Substitutions in a minibinder against a DUF5659 domain-containing protein

The starting design is an 82-residue, four-helix minibinder that sits against a mostly helical patch of a DUF5659 domain-containing protein from a spirochete endosymbiont of Olavius algarvensis. Every structure and binding outcome here is computed rather than measured.

Target sequence: MEPIQTDSIQEHSIRTSDFYEAAYYLSEGIPPEEITCRHLNKNIICDFYFDPRQIGSHQFNYHSSQAIVNLLAFRRSYAEVLTCANQAKREYRKGQKSASYGE

Starting design: NPGMTPEEAIEEAMREALEIVRRGLPLRDVRRMLRELARRARRAASEKERGEYIGVIMFLLSRLGPRDRRELFREVARLLAQ

Folding the sequences together gives this model.
């Protein structure tokens, strides 16, 4: 049986759990394709996935200390990143409660 | 140009990058692909097209271990500056 579309967004995408990096891309008008959560030592970590073609030079600029941002756009984007992360964590916790309940 | 749009060329480049990942990232193939992508980025007709090729470059680099990623990032930076 073929795996369920494991040519998924995650396999074709750049992943980051760095909220500043995600906010930078969002401030440039590039939303994440997917946000997922995972456990790491009792913490819930949010991973943001982006299309490498859309983020283009921005990833290179971020990691070579050449990123330049509009301050207000970045501030708004960082707030949005926090909101999205909190929502994703809530959904993740619901999924874990449902699975535990079904046990 | 004839028979392939910029969008088709970048999609093919991404498919080639994914194939290298599926083959376990043989470094000879990674280096060859990175050099070709950097060349395409330098020759790109638009900022958008240039950015898309750089995106594929960064995707490949992200799949490497930290030492190879550092080394090849520096090589790509030199190539893009030519």
């Amino acid at each position: 049986m073929e795996p369920i579309q494991t040519d998924s967004i995650q396999e074709h995408s750049i992943r980051t759990s760095d909220f500043y990096e995600a906010a930078y891309y969002l401030s440039e008008g590039i939303p994440p394709e997917e946000i997922t959560c995972r456990h790491l030592n009792k913490n819930i970590i949010c991973d943001f996935y982006f299309d490498p073609r859309q983020i283009g030079s921005h990833q290179f600029n971020y990691h070579s200390s050449q990123a330049i941002v509009n301050l207000l756009a970045f501030r708004r984007s960082y707030a949005e990143v926090l909101t999205c992360a909190n929502q994703a964590k809530r959904e993740y916790r619901k999924g874990q409660k449902s699975a535990s309940y079904g046990e | 140009n004839p028979g392939m749009t910029p969008e088709e060329a970048i999609e093919e480049a991404m498919r080639e990058a994914l194939e290298i990942v599926r083959r376990g990232l043989p470094l000879r193939d990674v280096r060859r692909m990175l050099r070709e992508l950097a060349r395409r980025a330098r020759r790109a007709a638009s900022e958008k097209e240039r950015g898309e090729y750089i995106g594929v470059i960064m995707f490949l680099l992200s799949r490497l271990g930290p030492r190879d990623r550092r080394e090849l990032f520096r090589e790509v930076a030199r190539l893009l500056a030519q």

On the binder's first helix, Ile10 rests against target Arg53 and Leu18 against target His12. On the third, Glu52 forms a salt bridge with target Arg53, Ile54 and Met58 meet target Phe60, Phe59 lies against target His12, Ile14 and Pro52, and Arg63 hydrogen-bonds to the backbone of target Glu11. The fourth helix brings Phe73, Ala77 and Leu80 onto target Phe60. Residues belong to the binder unless marked as the target's.

1. With arginine in place of Ile10 and methionine in place of both Glu52 and Phe59, predicted affinity turns out much lower than the starting design's. No reliable bound structure emerges. Putting a positive charge beside target Arg53 while removing its acidic partner is a plausible cause, but so is losing the aromatic ring at 59.

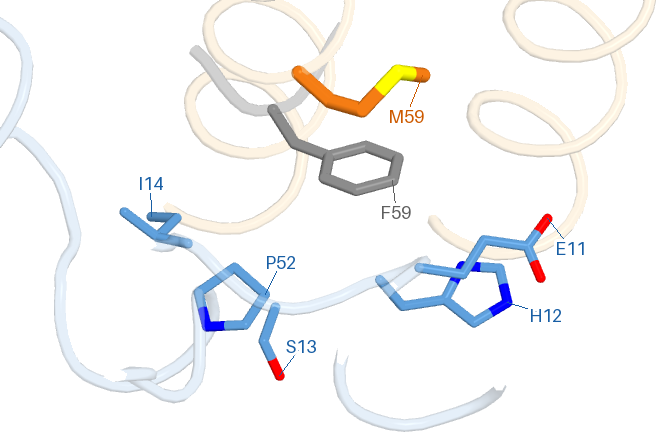
Methionine (orange) in place of Phe59 (gray), with target residues including His12, Ile14 and Pro52 in blue. Throughout, dashed lines are the polar contacts of just the one model drawn; the text goes by what most predictions agree on, which may be fewer bonds.

2. If glutamine goes in place of both Met14 and Ile54, valine in place of Phe59 and leucine in place of Arg63, binding is predicted to be far poorer. The binder cannot be placed with confidence. Valine lacks the ring's reach, glutamine makes a nonpolar contact polar, and leucine's side chain cannot hydrogen-bond to the target backbone. Any of these could contribute.

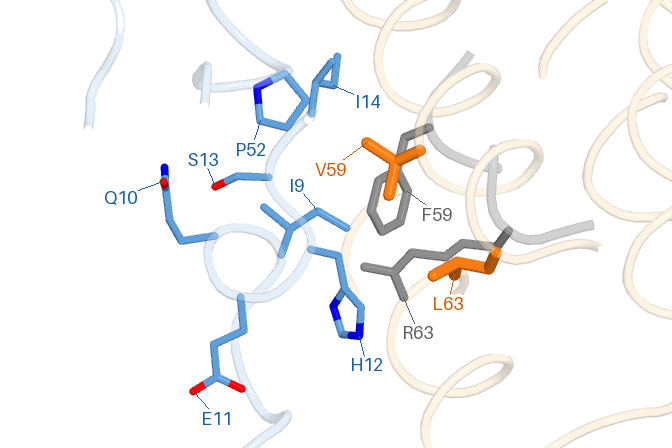
Valine in place of Phe59 and leucine in place of Arg63, with target Ile9 through Ile14 and Pro52.

3. The variant with aspartate in place of Glu11 outperforms the starting design in predicted binding and becomes the working design. Glutamate only grazes target Arg53, whereas aspartate forms a salt bridge with it. The charge is the same, so the shorter side chain probably positions its carboxylate better.

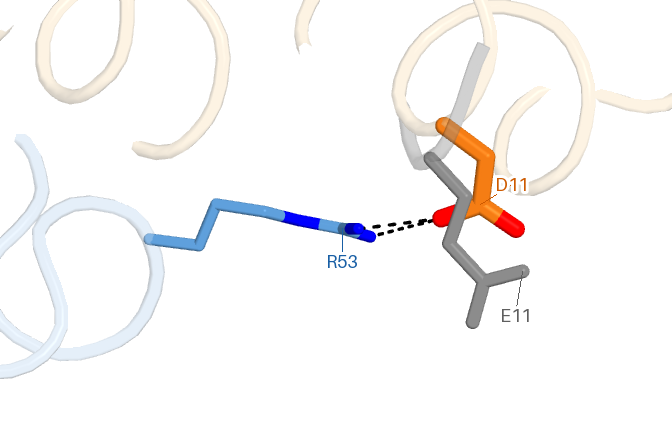
Aspartate in place of the binder's Glu11, with target Arg53.

4. With aspartate in place of both Ile10 and Gly51, tyrosine in place of Leu18 and serine in place of Met58, computed affinity comes out much lower. There is no dependable complex to inspect. Serine is probably too short to replace methionine against target Gln59 and Phe60, though the other substitutions could matter as much.

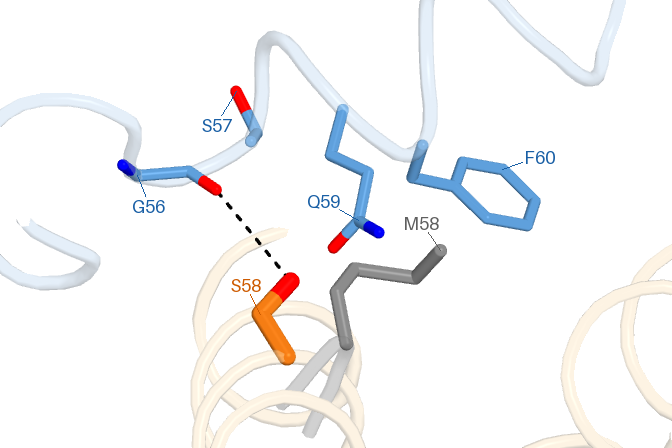
Serine in place of Met58, with target Gly56, Ser57, Gln59 and Phe60.

5. Put valine in place of Ile10, phenylalanine in place of Met14, arginine in place of Leu18 and isoleucine in place of Leu34, and binding is expected to be better. All four carry forward. Phe14 settles against target Pro52 and Arg53, where methionine made only glancing contact, and Arg18 adds a hydrogen bond to target His12. Val10 still meets target Arg53, and position 34 stays off the interface. The new contacts are plausible contributors, but this trial cannot separate them.

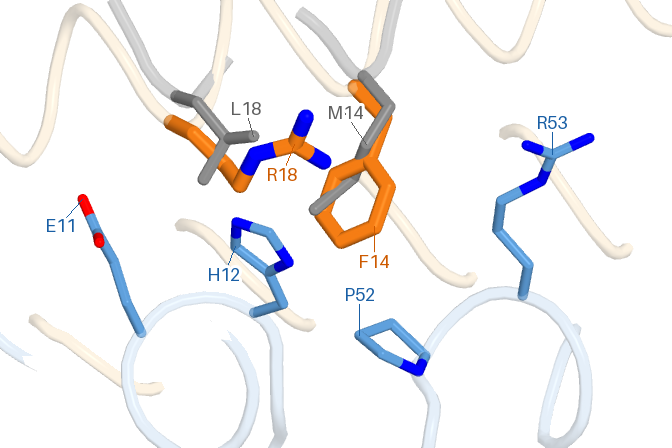
Phenylalanine in place of Met14 and arginine in place of Leu18, with target Glu11, His12, Pro52 and Arg53.

6. The variant with serine in place of Phe59 badly underperforms the working design in predicted binding. Phenylalanine covers target His12 and Pro52, and with serine the binder has no convincing placement at all. Since this is the only change, the large nonpolar ring looks like an anchor.

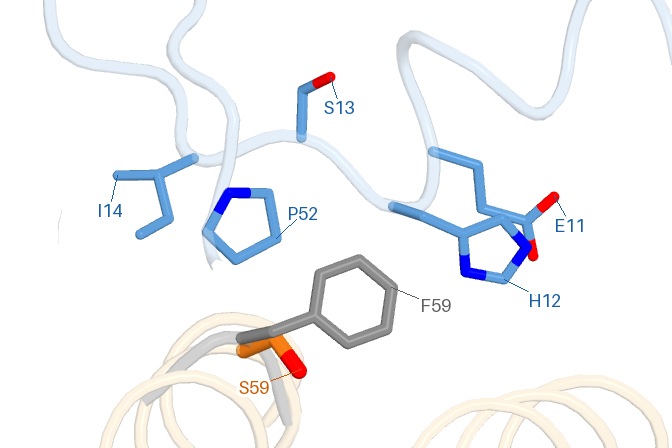
Serine in place of Phe59, with target His12, Ile14 and Pro52.

7. With valine in place of Arg18, arginine in place of Lys48 and lysine in place of Arg63, modelled affinity turns out lower. Arg63 hydrogen-bonds to the backbone of target Gln10, Glu11 and Ser13, while lysine, lacking the broad guanidinium group, holds only the last. Val18 touches target His12 without a hydrogen bond, and position 48 makes no lasting contact. Elsewhere, Arg22 gains a salt bridge to target Asp7, but Glu52 loses its bridge to target Arg53 and Ile54 leaves target Phe60, so the cost may be spread out.

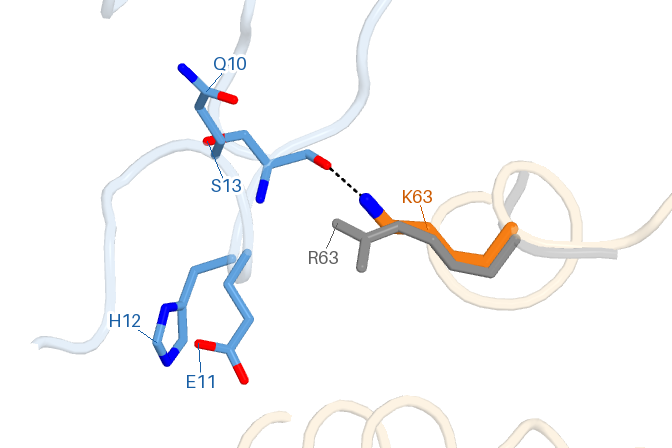
Lysine in place of Arg63, with target Gln10 through Ser13.

8. If isoleucine goes in place of Val10, methionine in place of Phe14, glutamate in place of Arg43 and arginine in place of Ala45, binding is predicted to be poorer. Position 10 meets target Arg53 either way, and 43 and 45 remain off the interface. Met14 merely brushes the target, making the loss of the ring against target Pro52 and Arg53 a reasonable but unisolated suspect.

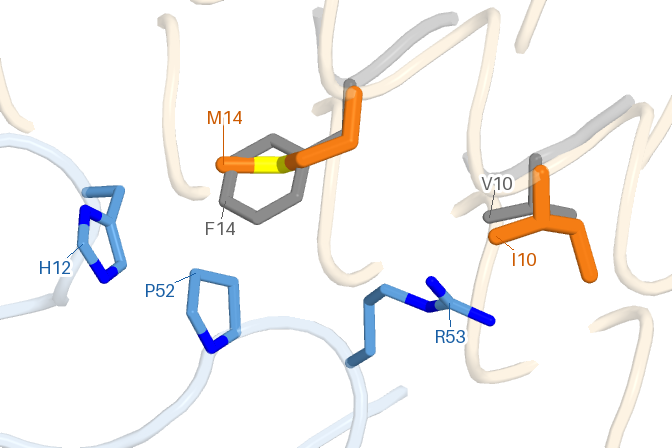
Methionine in place of Phe14 and isoleucine in place of Val10, with target His12, Pro52 and Arg53.

9. The variant with aspartate in place of Val10, threonine in place of Arg18, histidine in place of Gly51 and methionine in place of Ala77 falls far short of the working design in computed binding. Its position on the target is uncertain. Gly51 lies near target Gly56 and Ser57, and Ala77 against target Phe60, so larger residues may crowd both spots. The contacts at 10 and 18 may suffer too.

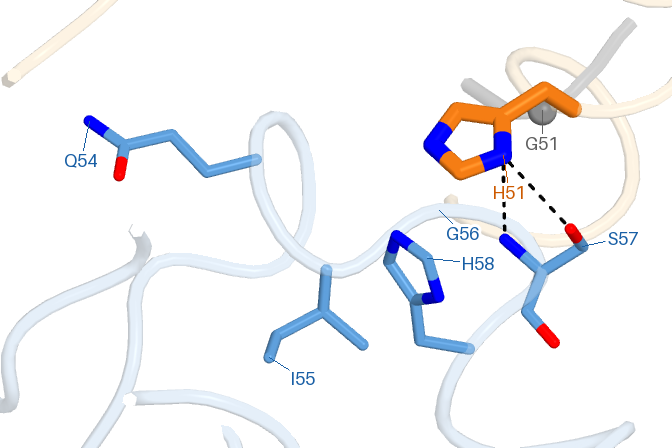
Histidine in place of Gly51, with target Gln54 through His58.

10. With serine in place of Leu25, predicted affinity is essentially unchanged. Neither residue makes steady contact with the target from this loop, which fits the result. The working design keeps leucine.

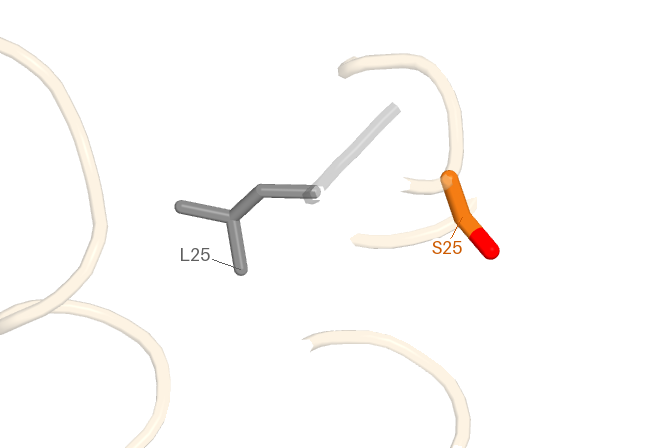
Serine in place of Leu25, with no target residue close enough to draw.

11. Put isoleucine in place of Phe73, and binding is expected to be much poorer. The ring lies against target Phe60, His63 and Ser64, which isoleucine hardly reaches. Met58 picks up target His63, while Arg63 loses its bond to the backbone of target Glu11. Being hydrophobic is apparently not enough at 73 without the ring's size and shape.

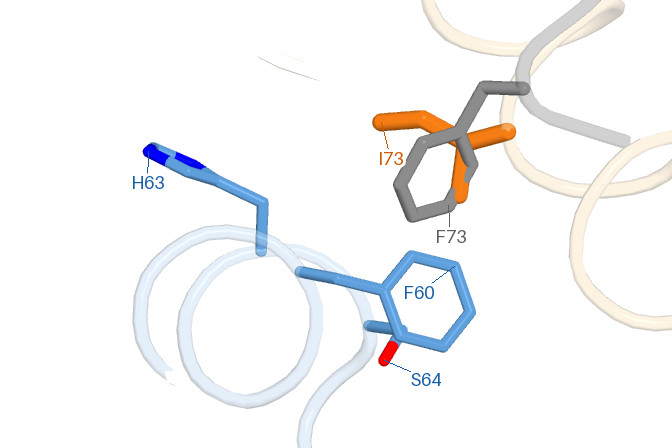
Isoleucine in place of Phe73, with target Phe60, His63 and Ser64.

12. The variant with alanine in place of each of Arg23, Arg35 and Val56 outperforms the working design in modelled binding, and all three carry forward. None of these positions steadily touches the target, and Arg18 even loses its hydrogen bond to target His12, so the contacts do not explain the gain. Alanine may simply suit the binder's helices.

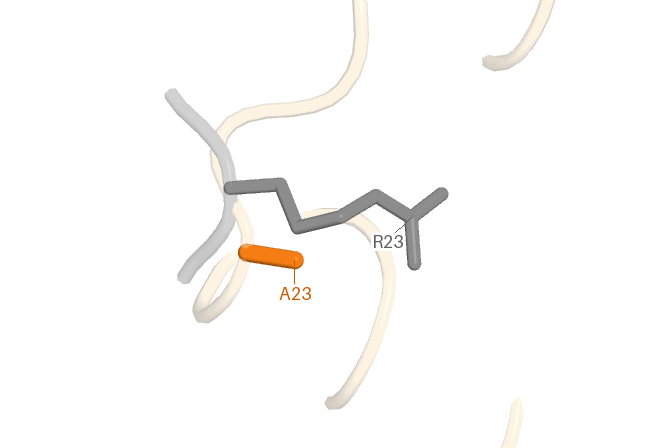
Alanine in place of Arg23, with no target residue near enough to show.

13. With glutamate in place of Arg18, computed affinity turns out much lower. Glutamate stays against target His12 and adds a hydrogen bond to it, so contacts alone would mislead you. Charge is a possible explanation, since this stretch of the target carries the acidic Asp7 and Glu11.

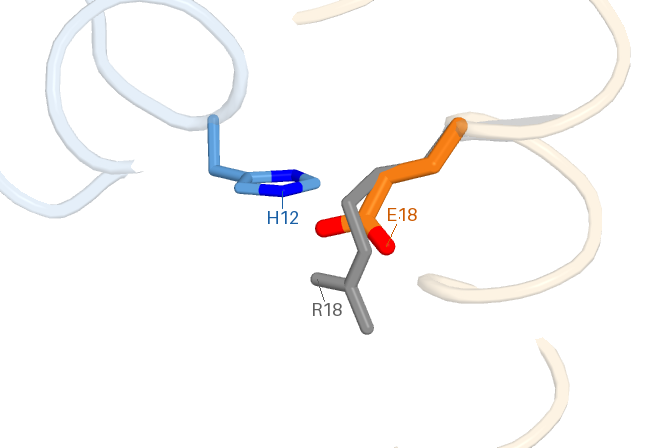
Glutamate in place of Arg18, with target His12.

14. If tyrosine goes in place of Phe73, binding is predicted to be far poorer. The ring still meets target Phe60, His63 and Ser64, and gains hydrogen bonds to the backbone of target Phe60 and Ser64. Those contacts do not account for the drop. Perhaps burying the hydroxyl costs more than its bonds repay.

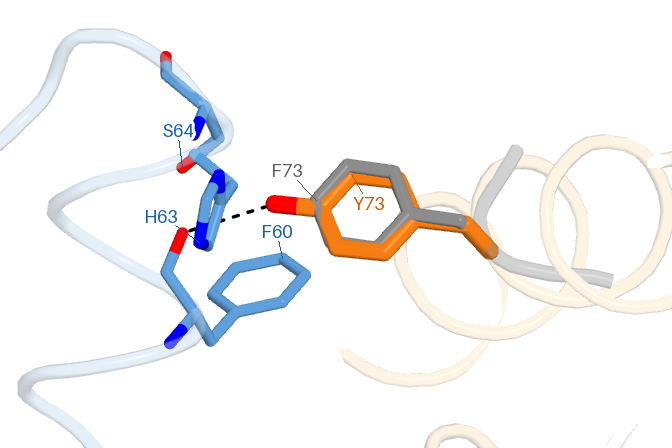
Tyrosine in place of Phe73, with target Phe60, His63 and Ser64.

15. The variant with glycine in place of Leu80 greatly underperforms the working design in predicted binding. This position's contact with target Phe60 disappears, although Phe59 now reaches target Ile14 and Arg63 leans on target Glu11. Lost nonpolar cover is the likely cause, and glycine may also loosen the helix.

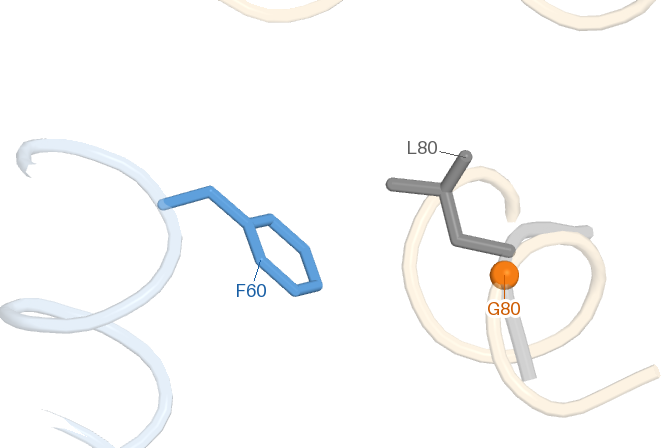
Glycine in place of Leu80, with target Phe60.

16. With glutamine in place of both Asp11 and Glu52, and leucine in place of Ile54, modelled affinity comes out much lower. No trustworthy complex results. Neutral amides cannot replace the salt bridges to target Arg53, which may explain it, though leucine could also fit differently against target Ser57 and Phe60.

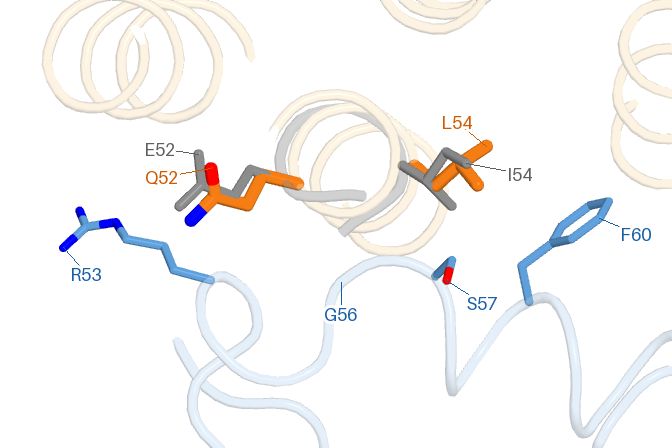
Leucine in place of Ile54 and glutamine in place of Glu52, with target Arg53, Ser57 and Phe60.

17. Put leucine in place of Arg18, and binding is expected to be poorer. The contact shifts from target His12 to target Glu11, which also gains a salt bridge from Arg22, while Phe59 picks up target Ser13. Neutral leucine costs less than glutamate does in trial 13, consistent with a preference for positive charge here.

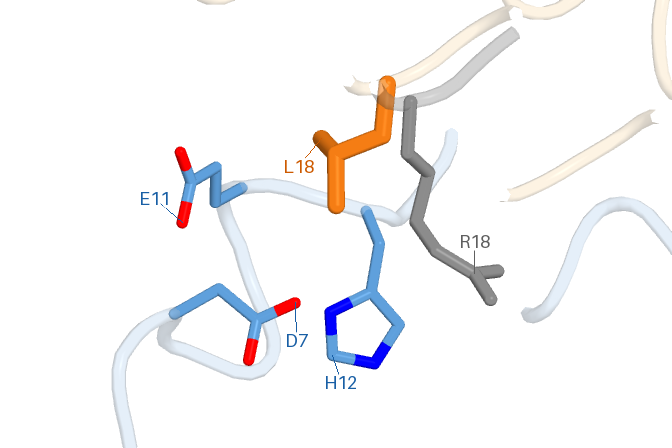
Leucine in place of Arg18, with target Asp7, Glu11 and His12.

18. The variant with histidine in place of Met58 trails far behind the working design in computed binding. Methionine lies along target Gln59 and Phe60, and with histidine the binder finds no reliable seat. A rigid, polar ring is probably a poor substitute for a flexible, nonpolar chain here.

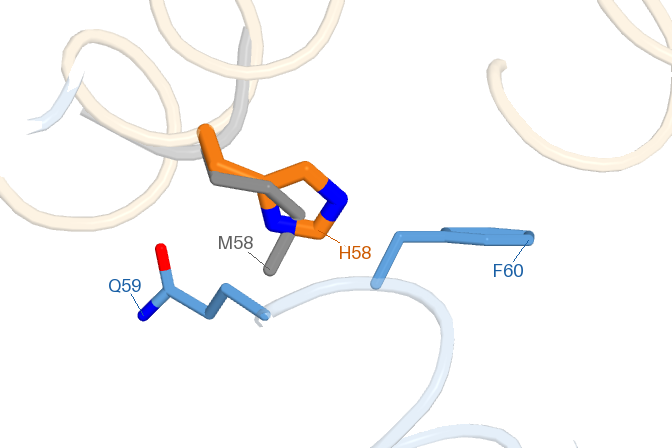
Histidine in place of Met58, with target Gln59 and Phe60.

19. With arginine in place of Gly51, aspartate in place of Glu52, methionine in place of Phe59 and isoleucine in place of Val76, predicted affinity turns out much lower. The bound arrangement is unresolved. Losing the ring at 59 fits the earlier pattern, but bulk at 51, a shorter acid facing target Arg53 or a larger residue against target Phe60 could share the blame.

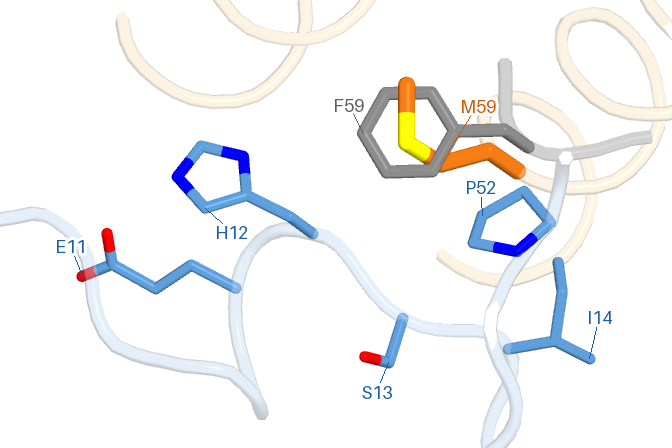
Methionine in place of Phe59, with target His12, Ile14 and Pro52.

The best design overall comes from trial 12 and is predicted to bind far better than the start. It carries Asp11 from trial 3, Val10, Phe14, Arg18 and Ile34 from trial 5, and Ala23, Ala35 and Ala56 from trial 12.

Final design: NPGMTPEEAVDEAFREAREIVRAGLPLRDVRRMIAELARRARRAASEKERGEYIGAIMFLLSRLGPRDRRELFREVARLLAQ

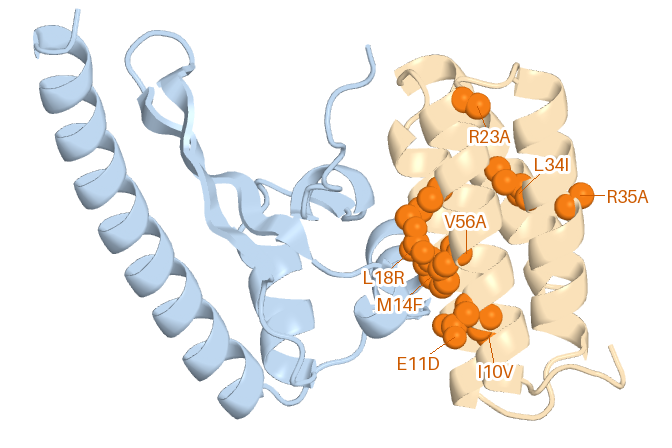
The final complex, with the target pale blue, the binder pale orange and side chains that differ from the start as orange spheres.

The predictions favor a nonpolar cluster around target Phe60, built from Ile54, Met58, Phe73, Val76, Ala77 and Leu80, together with Phe59 against target His12 and Pro52. Single substitutions give the firmest support to methionine at 58, phenylalanine at 59 and 73, and leucine at 80. Around target Arg53 they favor the acids Asp11 and Glu52, with Val10 and Phe14 alongside. Near target His12 they favor arginine at 18, and arginine at 63 to hold the target backbone. The evidence for 10, 14, 52 and 63 comes only from combined substitutions.

The predictions argue against small or polar replacements at the nonpolar anchors, isoleucine or tyrosine at 73, and an acid at 18. Less certainly, they also discourage replacing Gly51 or neutralizing the acids beside target Arg53. An extra hydrogen bond is not enough reason to keep a substitution, since both Glu18 and Tyr73 add hydrogen bonding and are predicted to bind much worse.